The target was the ferrous iron uptake protein FeoA from Eubacteriales: MKTLKDVKPGQSAVVDKVLVTGTAKGRLMAMGVLKGATIGVVKVAPLGDPIEVQIKGYNLSFRKSEAEQIMVL

The starting binder was an antibody Fv, numbered here sequentially along each chain: VH: EVQLVQSGAEVKKPGSSVKVSCKASGGSSENNMDSWVRQAPGQGLEWMGAIWPTYGVPNYAQKFQGRVTITADESTSTAYMELSSLRSEDTAVYYCARSVDNPPVLDYWGQGTLVTVSS VL: NFMLTQPHSVSESPGKTVTISCTRSSGSITDSFVQWYQQRPGSAPTTVIYESNKRPSGVPDRFSGSIDSSSNSASLTISGLKTEDEADYYCQSFDIESIAAIFGGGTKLTVL

In silico complex, binder last:
């Protein structure tokens, strides 16, 4: 199972599925983390946390635990 | 393309509830988000909340938390907004709007449902 | 939540250019895309600009959207103004912290 955590800086991936449920899922979807969306990883802090990404022109920051909940193709 | 057809106008008494329906045709996607937006006479647009119909996940504006319930029935492609404890200031046109693979953009709007709250 | 402030009304003559501002109260205007909706009397709104500067199919290219980071604002510009452009215009953005759509107060455009 590949997740956003496994995507290296400078690379992109296409969202397959968001694993969390409830309001956490709604939050991610509202930020553009939708099935079929392209997420580019900009940089990863030294301990793997946080992970800065770009979605639809926005720069967003994810905790490692959040990135692990986003499956990618 | 996508059409949103809402239920008809309603006249309600203070303290009661109203439930407005919004039936969608076309534009099926698991990424759809259905929003509810109201407009009091002579006033601007006010977002009330939204739902992701495929996942059944609602989200509400803080102002309406506790009074609004947004639901969806995927089998009939219909979303619902229920507002309780109605007051005269709740008199407004209530719109549903759908984002198709493009939240938070409100791509398609229903025709609006006038809800009048009077004694 | 942040607020989006628009002028209450603007007016301009046919053939001229008008710009409607939308100023964000806190946080950066660049934190989320800005949409613009047109609402004619008695009708539901329709989208004229999405993702800050894109036009839906069928919207004339005389409608344009822009962002100015220095004034923390978005703008809708309508050139070659026509009488059918007379409507109310709303900006809308999204507050990712509260997961809420935020509308501006609306601007009545009069074409004289």

The site comprised a target helix bearing Arg27, Met29, Ala30 and Met31, the loop residues Leu34, Lys35 and Lys56, and Tyr58 on a strand. The heavy chain initially covered target Met29 and Leu34, while the light chain reached target Arg27, Lys56 and Tyr58. All structures and effects on binding described here came from computation, not experiment.

The first mutant changed heavy proline 104 to histidine, and its complex was predicted to be tighter than that of the starting design. The proline, in CDR-H3, had made no steady target contact. Histidine hydrogen-bonded to the backbone of target Ala30 and lay against target Tyr58, while light Glu51 gained a salt bridge to target Lys56. These additions apparently outweighed lost packing at target Gly22 and Met31. The mutant became the reference, the best design so far and the basis for further mutations.

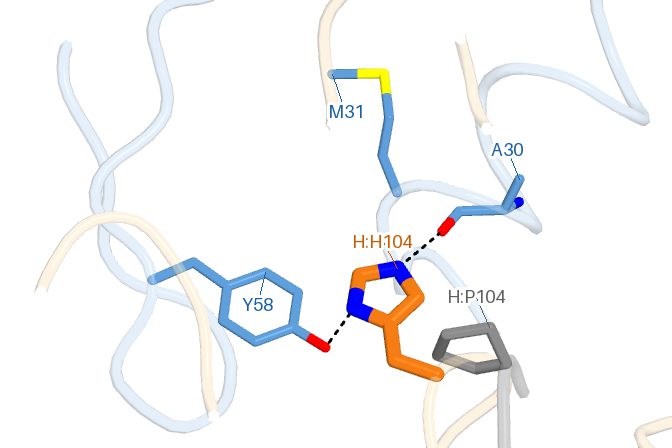
Heavy proline 104 (gray) to histidine (orange), with target Ala30, Met31 and Tyr58 in blue. The close-ups each come from a single predicted structure, whose polar contacts are dashed; only those that persist from model to model count as bonds in the text.

For heavy proline 103 to tryptophan, the computed consequence was a loss of binding. Proline had rested on target Ala30, whereas the indole reached target Gly32, Leu34 and Lys56. The light Glu51 salt bridge disappeared, as did packing by heavy Tyr55 on target Lys25 and light Phe33 on target Tyr58, suggesting that the bulky ring unsettled the interface.

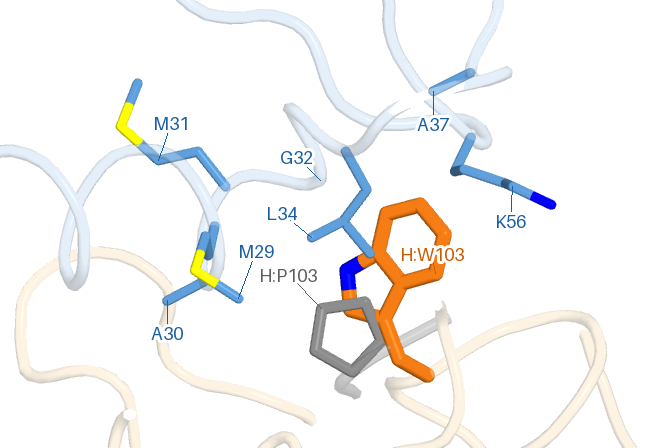
Heavy proline 103 to tryptophan, near target Ala30, Gly32, Leu34 and Lys56.

According to the structural model, heavy proline 103 to valine decreased binding. Contact shifted from target Ala30 to Leu34, and a new salt bridge from heavy Asp101 to target Lys56 did not compensate. Since small and large replacements both fell short, proline's constraint on the loop may have mattered.

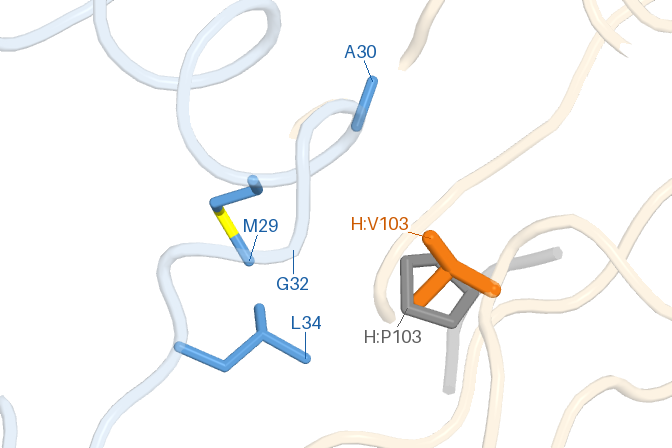
Heavy proline 103 to valine, near target Ala30, Gly32 and Leu34.

Heavy histidine 104 to phenylalanine was modelled as a probable impairment. The phenyl ring still met target Tyr58 and added Met31, but it had no nitrogen with which to hydrogen-bond to target Ala30. Extra nonpolar contact seemed a poor exchange for that bond.

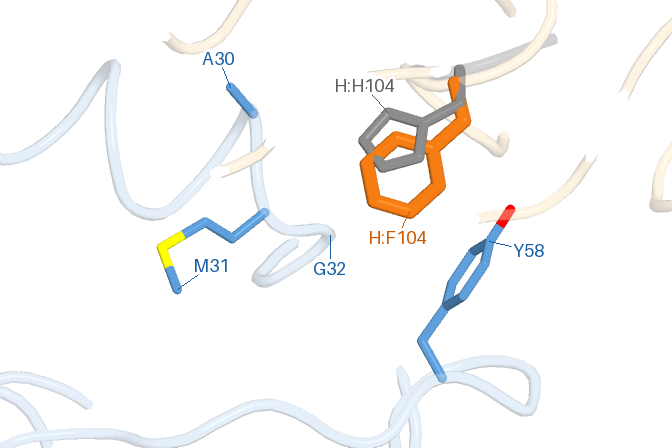
Heavy histidine 104 to phenylalanine, beside target Ala30, Met31 and Tyr58.

Put simply, heavy histidine 104 to isoleucine was expected to make the binder stick far less tightly. Isoleucine touched target Tyr58 but could not supply the backbone hydrogen bond. Light Phe33 also left that tyrosine and light Glu51 lost its salt bridge, although light Ile96 regained target Met31.

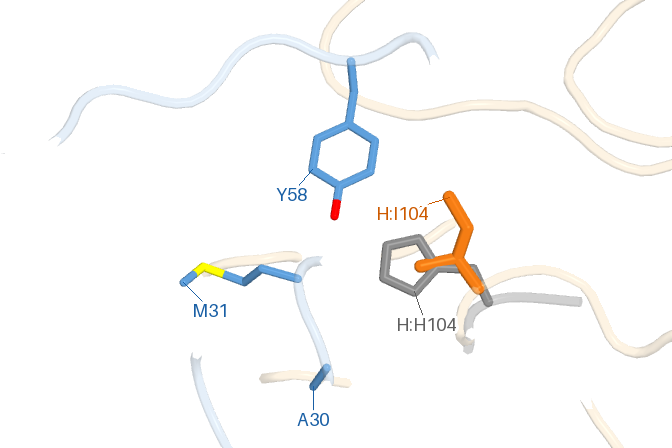
Heavy histidine 104 to isoleucine, beside target Ala30, Met31 and Tyr58.

The model estimated that light phenylalanine 33 to arginine left binding about the same. Phenylalanine had lain against target Lys56 and Tyr58. Arginine kept the tyrosine contact and hydrogen-bonded to the backbone of target Gly57, but the lysine packing and the light Glu51 salt bridge were lost. Gains and losses plausibly cancelled, and the reference kept phenylalanine.

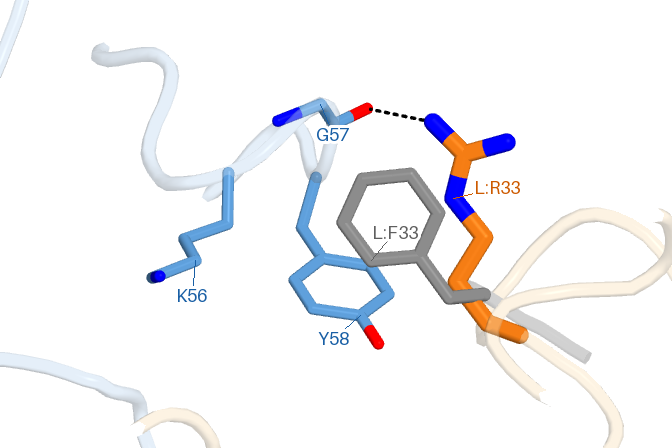
Light phenylalanine 33 to arginine, with target Lys56, Gly57 and Tyr58.

With light isoleucine 99 changed to glutamate, the predicted complex was looser than with the reference. Isoleucine had touched target Arg27 and Ala30. Glutamate formed a salt bridge with the arginine but left the alanine, as did heavy Pro103, and heavy Asp101 replaced light Glu51 as the partner of target Lys56. The new charge pair may not have repaid the lost packing and the cost of desolvating a carboxylate.

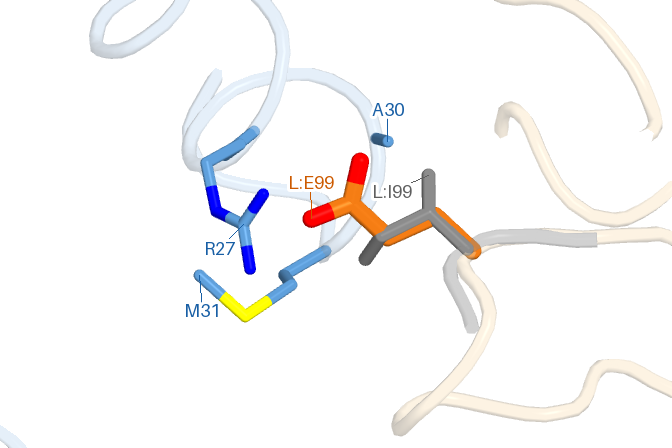
Light isoleucine 99 to glutamate, with target Arg27, Ala30 and Met31.

For light serine 32 to asparagine, the computed consequence was a gain in binding. Serine had made no lasting contact, while the longer amide side chain reached target Tyr58. Heavy Trp52 gained target Leu34, light Ile96 gained target Met31, and heavy Asp101 paired with target Lys56, though heavy Pro103 left target Ala30. The benefit may thus have been partly indirect. This mutant became the reference.

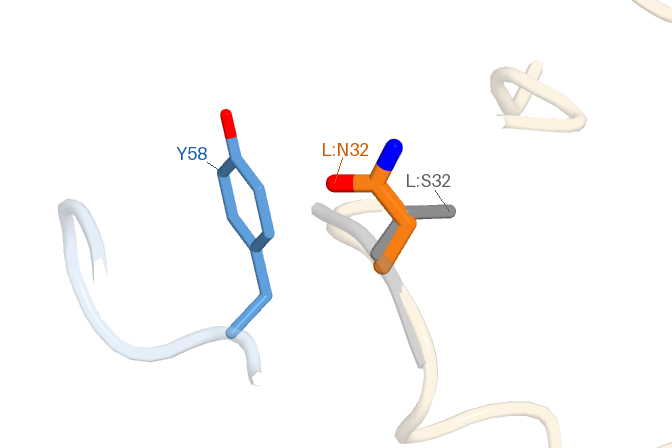
Light serine 32 to asparagine, beside target Tyr58.

In the structural model, light aspartate 31 to serine left binding essentially unaffected. Either side chain only grazed target Tyr58, consistent with a position at the rim of the interface. Aspartate was retained.

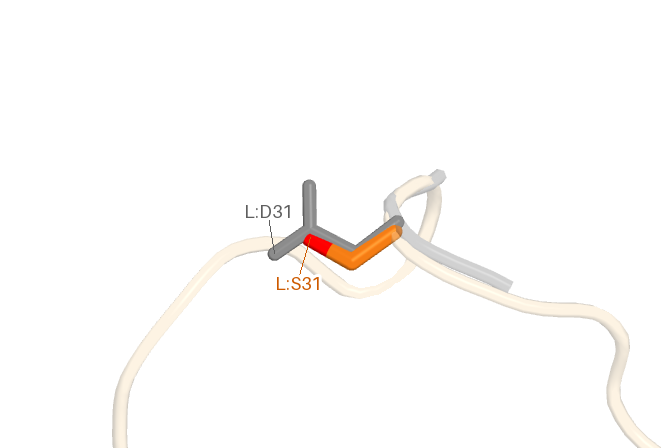
Light aspartate 31 to serine, with no target residue near enough to draw.

Heavy histidine 104 to phenylalanine, now alongside light Asn32, was modelled as a probable impairment, and a large one. The hydrogen bond to target Ala30 again gave way to contact with Met31. Heavy Asp101 and Asn102 also released target Lys56, and heavy Glu30 left target Lys35. New contacts from heavy Val57 to target Gly22 and Gly26 did not make up the difference.

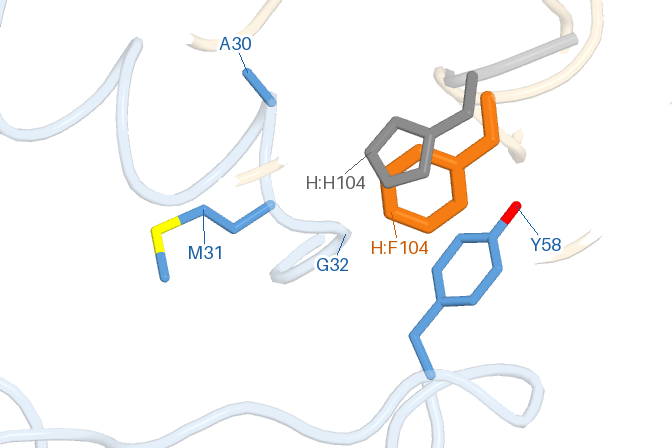
Heavy histidine 104 to phenylalanine, with target Ala30, Met31, Gly32 and Tyr58.

In plain terms, heavy tryptophan 52 to phenylalanine was expected to make the binder stick more tightly. The smaller CDR-H2 ring kept target Met29 and Leu34 and added Ala30. Heavy Val57 met target Gly26 and heavy Asn59 hydrogen-bonded to that glycine's backbone, while heavy Glu30 lost target Lys35. Trimming the ring perhaps let the loop settle against the helix. The mutation was carried into the reference.

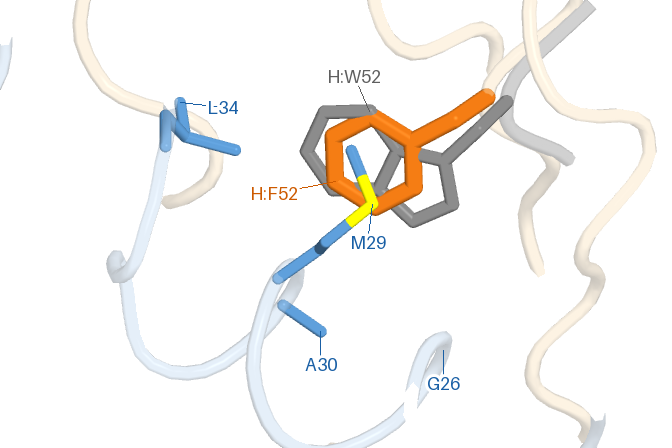
Heavy tryptophan 52 to phenylalanine, with target Gly26, Met29, Ala30 and Leu34.

The model estimated that heavy phenylalanine 52 to leucine greatly diminished binding. Leucine held target Met29 but not Ala30 or Leu34, and light Ile99 also lost the alanine. Although heavy Met33 picked up target Ala30 and heavy His104 target Met31, these contacts apparently could not replace a broad, flat ring.

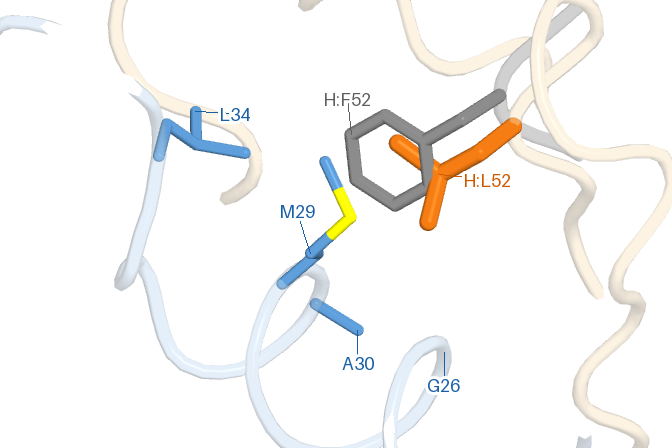
Heavy phenylalanine 52 to leucine, with target Met29, Ala30 and Leu34.

When heavy histidine 104 was changed to phenylalanine in the reference bearing heavy Phe52, the predicted complex was looser. Contact with target Met31 once more replaced the Ala30 hydrogen bond, and heavy Asp101 and Asn102 lost target Lys56. Heavy Pro103 shifted from target Leu34 to Ala30, and heavy Glu30 regained target Lys35. The preference for histidine therefore survived a change of surroundings.

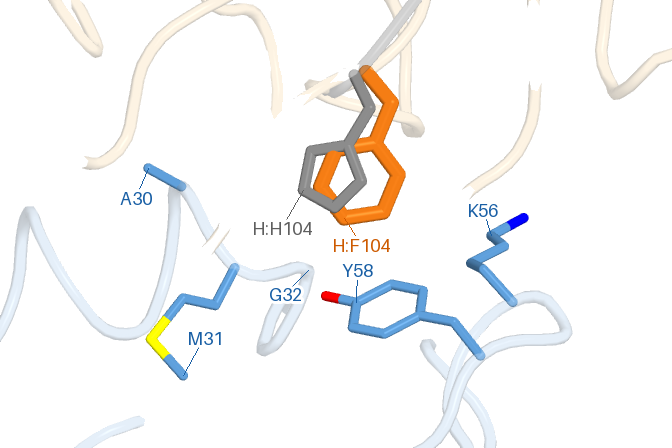
Heavy histidine 104 to phenylalanine, with target Ala30, Met31, Lys56 and Tyr58.

For heavy phenylalanine 52 to valine, the computed consequence was a large loss of binding. Valine kept only target Leu34, and light Ile99 again left target Ala30. Like leucine, it seemed too small to span the patch from target Met29 to Leu34.

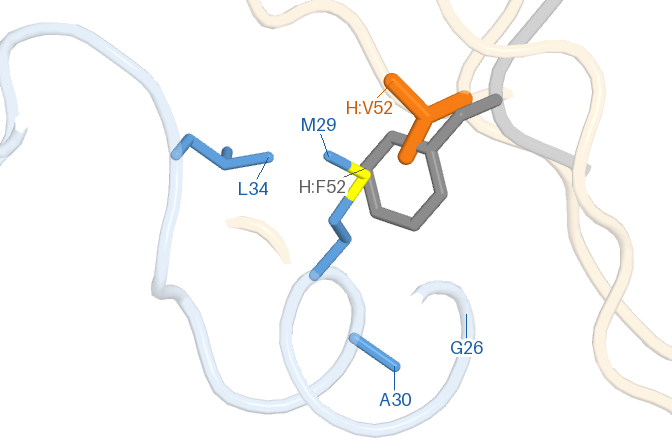
Heavy phenylalanine 52 to valine, with target Met29, Ala30 and Leu34.

According to the structural model, heavy histidine 104 to leucine sharply decreased binding. Leucine preserved contact with target Tyr58 but, like the other nonpolar replacements, forfeited the bond to Ala30. Light Asn32 left target Tyr58 and heavy Asn102 left target Lys56, while heavy Glu30 recovered target Lys35.

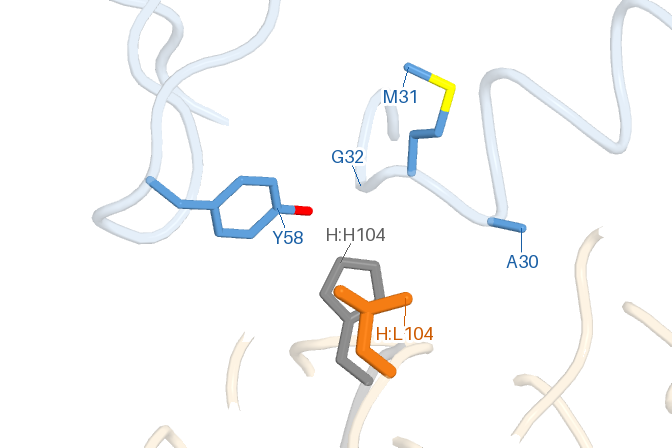
Heavy histidine 104 to leucine, with target Ala30, Met31 and Tyr58.

The best design combined heavy proline 104 to histidine, light serine 32 to asparagine and heavy tryptophan 52 to phenylalanine. Its interface was modelled with confidence, and it was predicted to bind far better than the start.

Its sequence was: VH: EVQLVQSGAEVKKPGSSVKVSCKASGGSSENNMDSWVRQAPGQGLEWMGAIFPTYGVPNYAQKFQGRVTITADESTSTAYMELSSLRSEDTAVYYCARSVDNPHVLDYWGQGTLVTVSS VL: NFMLTQPHSVSESPGKTVTISCTRSSGSITDNFVQWYQQRPGSAPTTVIYESNKRPSGVPDRFSGSIDSSSNSASLTISGLKTEDEADYYCQSFDIESIAAIFGGGTKLTVL

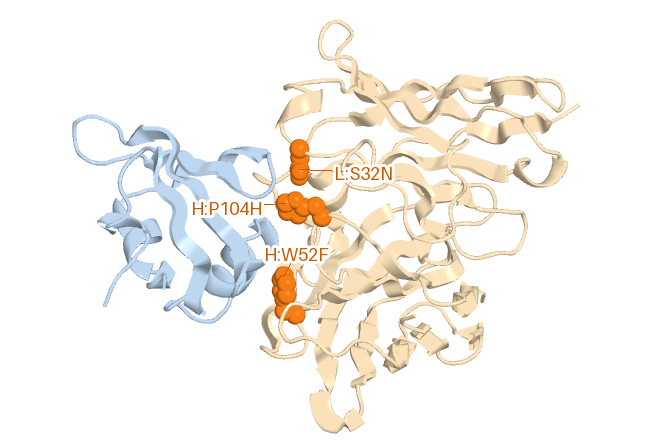
The whole final complex, with the target in pale blue, the binder in pale orange and the side chains that differ from the start as orange spheres.

The predictions favored a binder that covered the nonpolar face of the target helix and hydrogen-bonded to its backbone. Heavy 104 did best with histidine, which both bonded to target Ala30 and lay against Tyr58. Heavy 52 did best with a compact aromatic ring spanning target Met29, Ala30 and Leu34. Around these, the models preferred proline at heavy 103, nonpolar isoleucine at light 99, and an asparagine long enough to reach target Tyr58 at light 32. Heavy Asp101 and light Glu51 paired with target Lys56, though neither was varied, while light 31 and 33 each tolerated the substitution tried. The predictions argued against nonpolar replacements at heavy 104, aliphatic side chains at heavy 52, replacing the proline at heavy 103, and trading packing for charge at light 99.